The target is a DUF4440 domain-containing protein from Lactiplantibacillus.

Target sequence: MTNKDVLALYRTYNQAMAARDVVTLNHLLTPSFTLTHMTGYQQSRAEWLSQIKDGTMGYQASKEHHVTIDQIDTAHWHLVGQNLVTASVYGGAVQDWPLTSEMQLAVVNGQLQILTAVVTTY

Starting nanobody, numbered sequentially along the chain: QVQLQESGGGLVQAGGSLRLSCAASGTIYNIIVMGWYRQAPGKERELVAGIDPFGRADYADSVKGRFTISRDNAKNTVYLQMNSLKPEDTAVYYCAVGTSLRRPGTYEYDYWGQGTQVTVSS

Modelled complex:
Amino acid sequence: MTNKDVLALYRTYNQAMAARDVVTLNHLLTPSFTLTHMTGYQQSRAEWLSQIKDGTMGYQASKEHHVTIDQIDTAHWHLVGQNLVTASVYGGAVQDWPLTSEMQLAVVNGQLQILTAVVTTY
Amino acid sequence: QVQLQESGGGLVQAGGSLRLSCAASGTIYNIIVMGWYRQAPGKERELVAGIDPFGRADYADSVKGRFTISRDNAKNTVYLQMNSLKPEDTAVYYCAVGTSLRRPGTYEYDYWGQGTQVTVSS
């Protein structure tokens, strides 16, 4: 696994999110995955994917602006990605959100997966 | 830019109730947090309550159990239901919004309304 594999996974993650493809997202995320939103609201994998499926987290598009990848060891990476995300959140108007995602990634049983995502704005 | 219009202030007897509202308009991308500040004569402006897009609310200790903040994401409108009002609640109440967060859970307010007077008679 290289930084190129991590970048490809990040791009697949953003494409799946924008397409509301929860099946693909489920495969990219560890069972204990959490997403922490910019306000400190933390969601489990199950809660976040359920809300994508029902449109409560109404993602529509994600445009990549910048990605930094640091390999921590042979099986762990840290990624900071900046994407302009088009979404309706909890019934709000569709808006563009300039989001920074800080991710921890690991190889688990031969598969690269996302352990956590912490979101702020840029 | 964001413009904020408060309404609902007034004069009320102790033990009474008021409901404040504030609509946000203008260039509205990434309104993240909405809230209410107050300033009594001779005192510093203090945060009363804040709410995120997910409906998570936080309150000053002096108002917990008496005040309820809520928001309508579709209308970019925040409300403050103030019950069991006390003379100590007399202040100018300011609507506030935040459009960027660099740390999860750290609310930063960028724009303020002009304020609405709340007067609680004993």
């Amino acid at each position: 696994m290289t930084n190129k594999d991590v970048l490809a996974l990040y791009r697949t993650y953003n494409q799946a999110m924008a397409a509301r493809d929860v099946v693909t997202l489920n495969h990219l995320l560890t069972p204990s995955f959490t997403l922490t939103h910019m306000t400190g609201y933390q969601q489990s994998r199950a809660e976040w994917l359920s809300q994508i499926k029902d449109g409560t987290m109404g993602y529509q598009a994600s445009k990549e602006h910048h990605v930094t990848i640091d390999q921590i060891d042979t099986a762990h990476w840290h990624l900071v990605g900046q994407n302009l995300v088009t979404a309706s959140v909890y019934g709000g108007a569709v808006q563009d959100w300039p989001l920074t995602s800080e991710m921890q990634l690991a190889v688990v049983n031969g598969q690269l997966q996302i352990l956590t995502a912490v979101v702020t704005t840029y | 830019q964001v413009q904020l219009q408060e309404s609902g202030g007034g004069l009320v007897q102790a033990g009474g109730s008021l409901r404040l509202s504030c609509a946000a308009s203008g260039t509205i991308y990434n309104i993240i947090v909405m809230g209410w500040y107050r300033q009594a004569p001779g005192k510093e402006r203090e945060l009363v309550a804040g709410i995120d897009p997910f409906g998570r609310a936080d309150y000053a200790d002096s108002v917990k159990g008496r005040f309820t903040i809520s928001r309508d994401n579709a209308k970019n409108t925040v409300y403050l239901q103030m019950n069991s009002l006390k003379p100590e609640d007399t202040a100018v109440y300011y609507c506030a919004v935040g459009t960027s967060l660099r740390r999860p859970g750290t609310y930063e307010y960028d724009y303020w309304g002009q304020g609405t007077q709340v007067t609680v008679s004993s």

All structures and binding effects described here are computational predictions, with no experimental measurement behind them.

## Candidate 1: Ser100Asn

The nanobody's Ser100, in CDR3, only grazes target Thr121, and the mutation gives it a longer polar side chain. Ser100Asn is predicted to improve binding and becomes the incumbent, the best design so far and the base for further mutations. Asn100 makes a hydrogen bond to Thr121, probably because its amide spans a gap that the serine hydroxyl cannot.

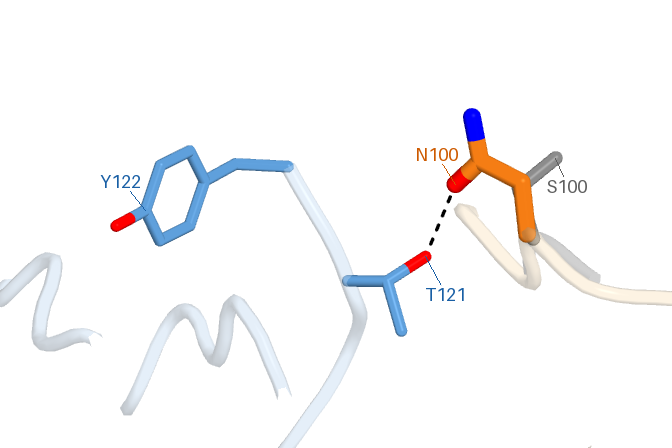
Ser100Asn, with the old side chain in gray, the new one in orange and target Thr121 and Tyr122 in blue. Each close-up shows one of several predicted models, with close polar atoms joined by dashes; the discussion ignores those that don't recur across predictions.

## Candidate 2: Asp52Glu

In CDR2, Asp52 rests against target Thr39 and hydrogen-bonds to it. Glutamate keeps the charge and adds a methylene. The predicted effect is strongly negative, so Asp52 stays. The complex cannot be modelled reliably, which leaves no new contacts to inspect, but a longer side chain may overshoot a closely spaced partner.

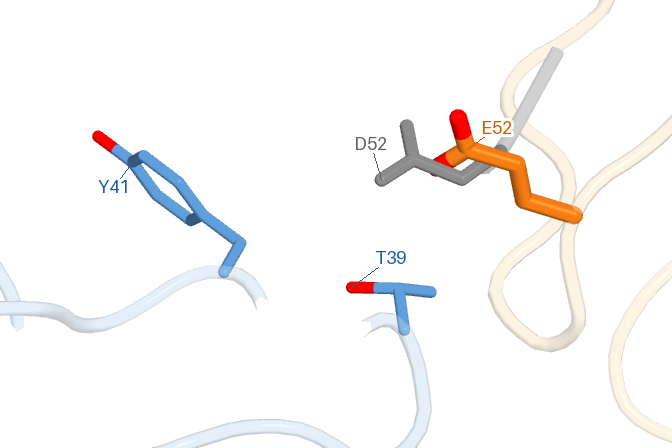
Asp52Glu beside target Thr39 and Tyr41.

## Candidate 3: Pro53Leu

Pro53Leu replaces a CDR2 proline that lies at the edge of contact with target Thr39, Val89 and Tyr90. It is expected to help and is carried forward. Leu53 packs against target Val89 and Trp97, suggesting that it fills a hydrophobic space beyond proline's reach. CDR1 adjusts too: Asn30 gains a hydrogen bond to the backbone of target Asp96, while the binder's Ile32 loses contact with Trp97.

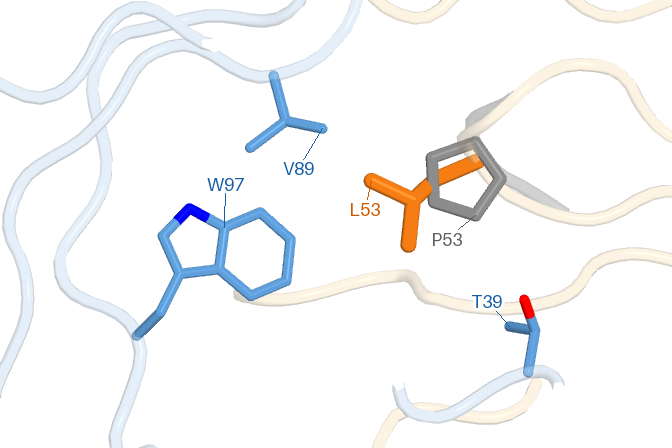
Pro53Leu with target Thr39, Val89 and Trp97.

## Candidate 4: Ala57Thr

Ala57 of CDR2, here changed to threonine, has no lasting contact with the target. Predicted binding is essentially unchanged, and the incumbent stands. Threonine finds no partner either. The framework's Asn73 loses a hydrogen bond to the backbone of target Val89, apparently at little cost.

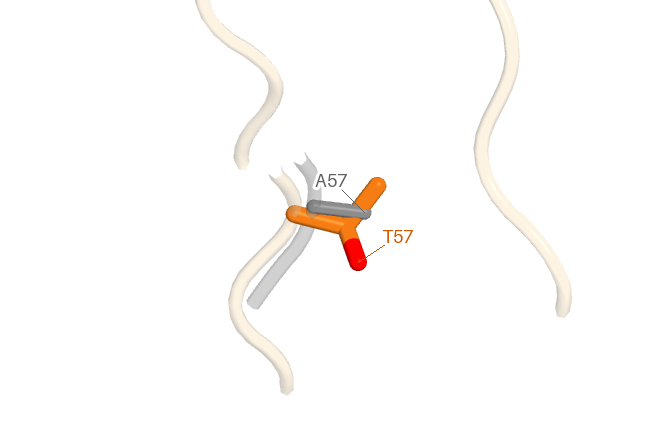
Ala57Thr, with no target residue near enough to draw.

## Candidate 5: Phe54Met

The ring of CDR2's Phe54 sits among target His37, Met38, Tyr41, Met57, Val89 and Tyr90. Exchanging it for methionine is predicted to impair binding severely, and the mutation is dropped. Met54 retains only Tyr41 and Tyr90. Several hydrogen bonds also disappear, including that from binder Asp52 to target Thr39, although binder Gly105 gains a backbone bond to that threonine. A thin, flexible chain probably cannot fill this pocket as a broad ring does.

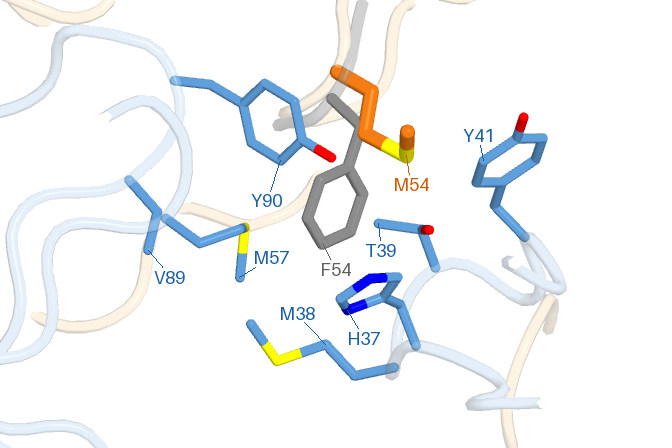
Phe54Met among target His37, Met38, Thr39, Tyr41, Met57, Val89 and Tyr90.

## Candidate 6: Leu53Phe

This mutation puts an aromatic ring where the binder's Leu53 meets target Val89 and Trp97. It is expected to hurt badly, so leucine remains. Phe53 touches the same residues, but binder Phe54 parts from target Met38 and binder Pro104 from target Val118. These small shifts do not explain so large a penalty; the rigid ring may simply be too bulky for the space.

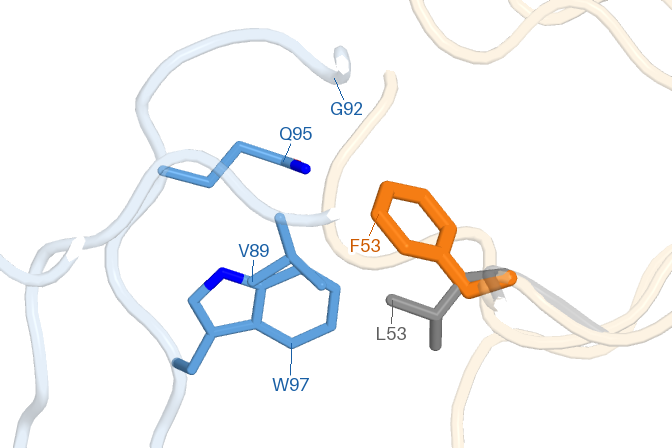
Leu53Phe with target Val89, Gly92, Gln95 and Trp97.

## Candidate 7: Arg103Asn

Arg103 in CDR3 brushes target Met38 and Thr120, and asparagine makes it shorter and uncharged. The predicted effect is neutral, leaving the incumbent in place. Asn103 keeps only a faint contact with Met38, and binder Pro104 comes away from target Val118. Neither that packing nor the arginine's charge seems to matter much.

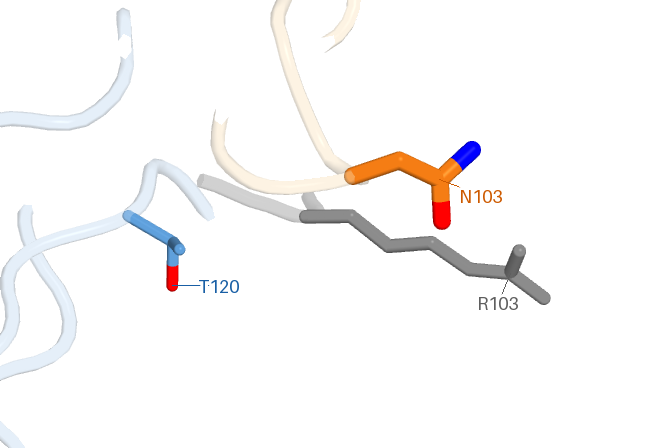
Arg103Asn near target Thr120.

## Candidate 8: Tyr107Leu

Tyr107Leu removes a CDR3 ring that lies against target Thr39. Binding is expected to stay about the same, and the mutation is not kept. Leu107 makes no stable contact, and binder Leu101 loses its backbone pairing with target Thr121, while binder Arg56 gains a hydrogen bond to target Tyr41. Either these changes offset one another or the tyrosine contributes little.

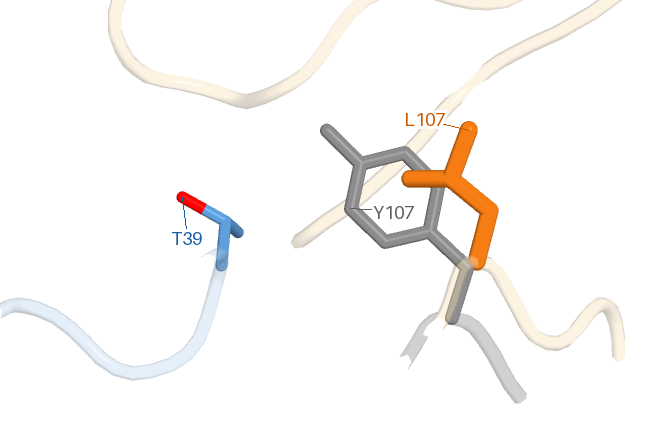
Tyr107Leu with target Thr39.

## Candidate 9: Leu53Ala

The binder's Leu53, nestled against target Val89 and Trp97, is cut back to a methyl group. This is predicted to impair binding greatly, and the incumbent holds. Ala53 only skims target Val89 and Tyr90 and no longer reaches Trp97. Leucine's advantage therefore seems to come from its side chain, since merely removing the proline is not enough.

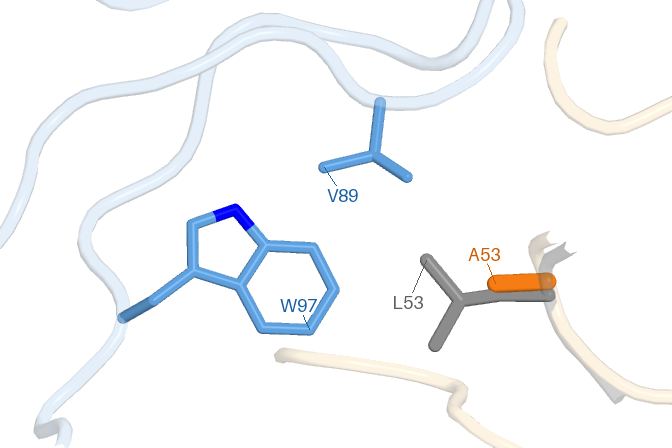
Leu53Ala beside target Val89 and Trp97.

## Candidate 10: Ile32Phe

Ile32 in CDR1 leans on target Met38 and is enlarged to phenylalanine. The mutation is expected neither to help nor to hurt, so isoleucine stays. Phe32 keeps Met38 and adds target Trp97 and Thr121, but Thr121 loses its hydrogen bond with binder Asn100 and its backbone pairing with binder Leu101. The added packing plausibly just pays for the lost polar contacts.

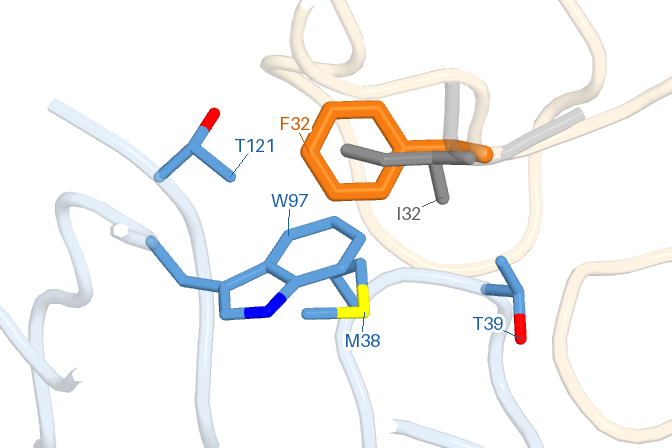
Ile32Phe with target Met38, Thr39, Trp97 and Thr121.

## Candidate 11: Tyr107Trp

The binder's Tyr107, resting on target Thr39, now becomes tryptophan. The predicted effect is positive, making this the new incumbent. Trp107 preserves the packing and adds a hydrogen bond to the Thr39 backbone, presumably from the indole NH to the carbonyl. That bond and the broader ring likely outweigh the loss of contact between binder Phe54 and target Met38.

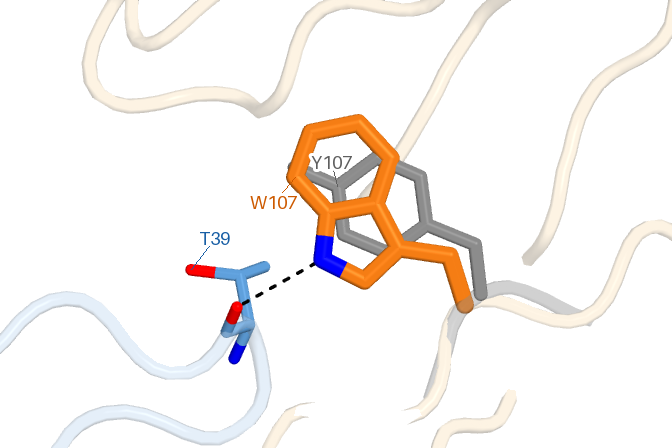
Tyr107Trp beside target Thr39.

## Candidate 12: Trp107Gly

Trp107Gly strips away the binder side chain that both covers and hydrogen-bonds to target Thr39. It is expected to hurt, and tryptophan is retained. Gly107 has no persistent target contact, and the return of binder Phe54 to target Met38 does not compensate. This supports a direct contribution from the indole, though glycine may also loosen the loop.

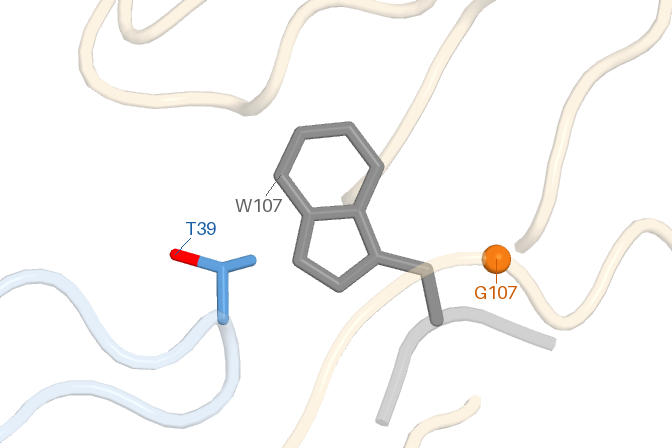
Trp107Gly with target Thr39.

## Candidate 13: Arg102Val

Arg102 of CDR3 makes glancing contact with target Thr120, Thr121 and Tyr122. With valine in its place, predicted binding hardly moves, and the incumbent is unchanged. Val102 still lightly touches the threonines, and binder Phe54 regains target Met38. Position 102 appears too peripheral for the arginine's length or charge to count.

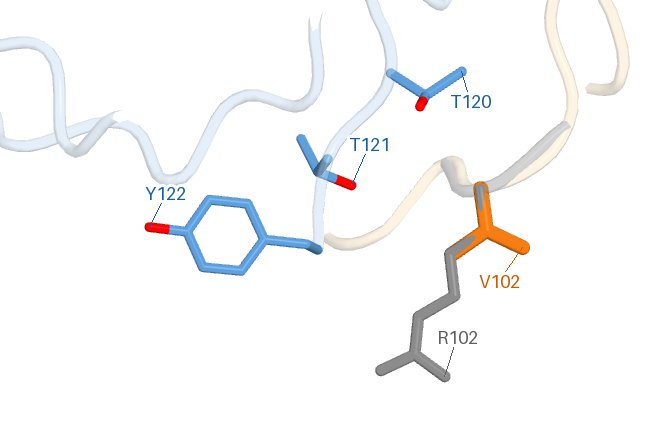
Arg102Val near target Thr120, Thr121 and Tyr122.

## Candidate 14: Phe54Thr

A small, polar threonine replaces the binder's Phe54, which contacts target His37, Tyr41, Met57, Val89 and Tyr90. The predicted effect is strongly negative, so the ring stays. Like methionine, Thr54 holds only Tyr41 and Tyr90, and neighbouring Leu53 also loses target Val89. That such different replacements give up the same contacts suggests the pocket needs the ring's size and shape.

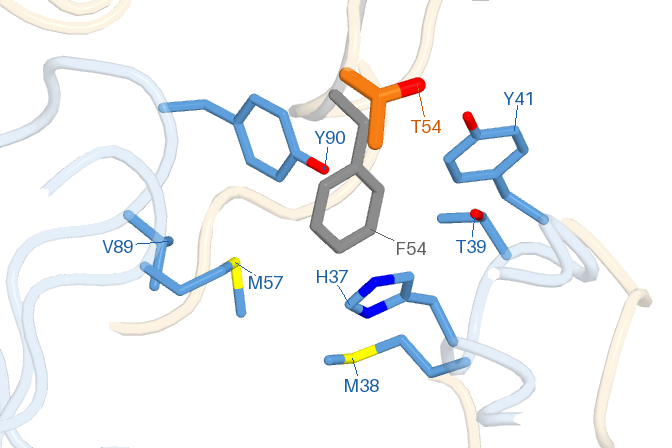
Phe54Thr among target His37, Met38, Thr39, Tyr41, Met57, Val89 and Tyr90.

## Candidate 15: Leu53Ile

Leu53Ile moves the branch point of the binder side chain lying against target Val89 and Trp97. No appreciable change in binding is predicted, and leucine is kept. Ile53 reaches the same partners, so the site seems tolerant of branching at this volume.

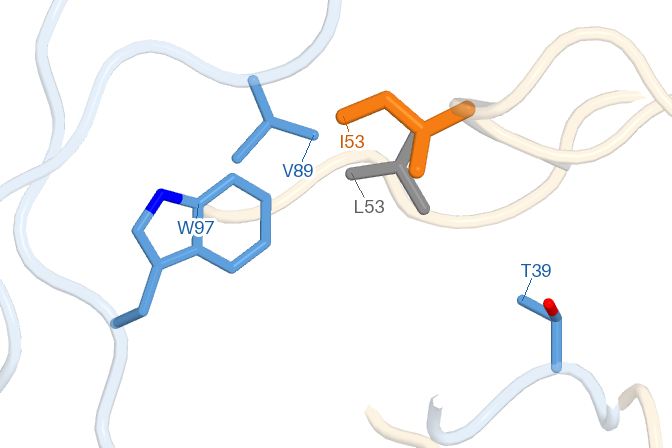
Leu53Ile with target Thr39, Val89 and Trp97.

## Candidate 16: Leu53Met

Unbranched methionine takes the place of binder Leu53 next to target Val89 and Trp97. Its predicted effect is negligible, and the incumbent remains. Met53 keeps those contacts and extends to target Met38. The extra contact brings no evident gain, perhaps because a flexible chain costs more to hold still.

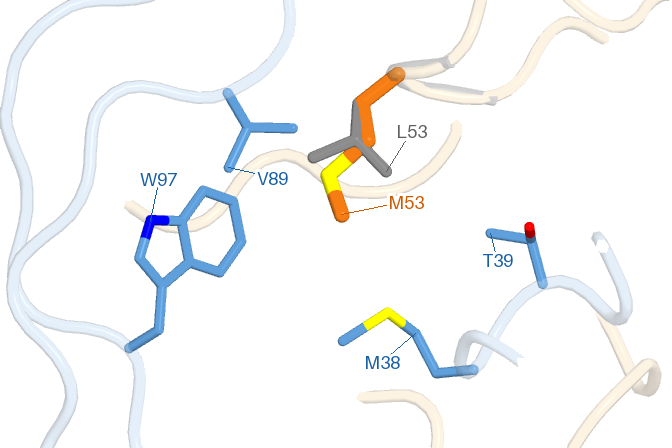
Leu53Met with target Met38, Thr39, Val89 and Trp97.

## Candidate 17: Arg103Asn with Trp107

Arg103Asn returns on an incumbent that now carries Trp107, with the arginine still only skirting target Met38 and Thr120. It is again expected to make little difference and is not adopted. Asn103 keeps the same marginal contacts, consistent with a position at the rim of the interface.

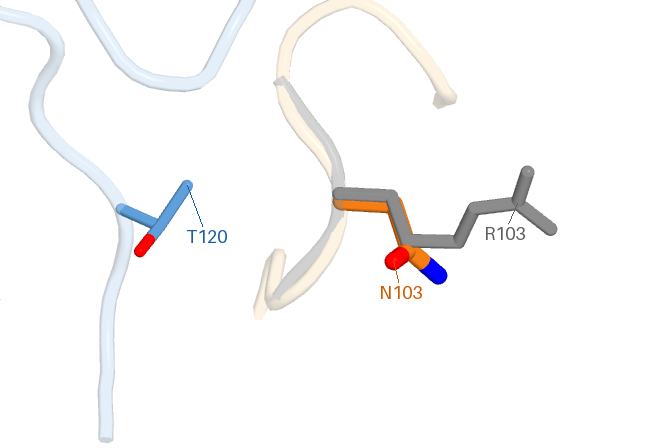
Arg103Asn beside target Thr120.

## What the predictions favor

The best design overall is candidate 11, which combines Ser100Asn, Pro53Leu and Tyr107Trp. It is predicted to bind far better than the starting nanobody, and its interface is modelled with confidence.

Final sequence: QVQLQESGGGLVQAGGSLRLSCAASGTIYNIIVMGWYRQAPGKERELVAGIDLFGRADYADSVKGRFTISRDNAKNTVYLQMNSLKPEDTAVYYCAVGTNLRRPGTWEYDYWGQGTQVTVSS

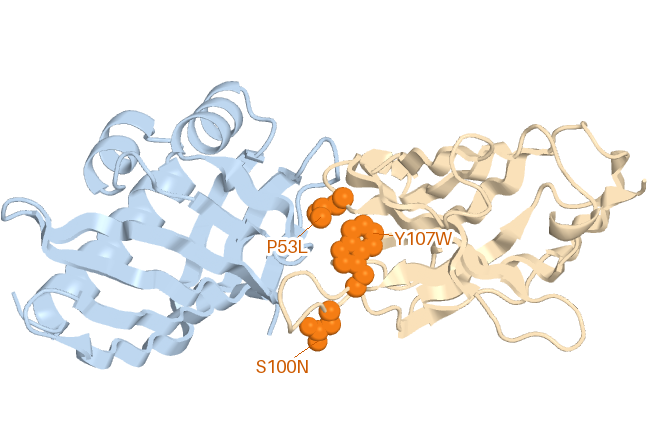
The final complex, with the target in pale blue, the binder in pale orange and the side chains that differ from the start as orange spheres.

The predictions favor a closely fitted hydrophobic core in CDR2. Binder position 54 does best with phenylalanine, set among target His37, Tyr41, Met57, Val89 and Tyr90. Position 53 calls for a medium-sized nonpolar side chain against target Val89 and Trp97, with leucine, isoleucine and methionine about equal.

Around that core, they favor hydrogen-bonding groups of suitable reach: binder Asp52 to target Thr39, binder Trp107 to that threonine's backbone, and binder Asn100 to target Thr121. CDR3's Leu101 and Gly105 also pair with the target backbone at Thr121 and Met38, respectively, though neither position is tested by mutation.

The changes predicted to hurt are methionine or threonine at binder position 54, alanine or phenylalanine at 53, glutamate at 52 and glycine at 107. The substitutions tried at 32, 57, 102 and 103 make little predicted difference. Added contacts alone are not enough: the models favor side chains that fit the available space and leave the key hydrogen bonds around them intact.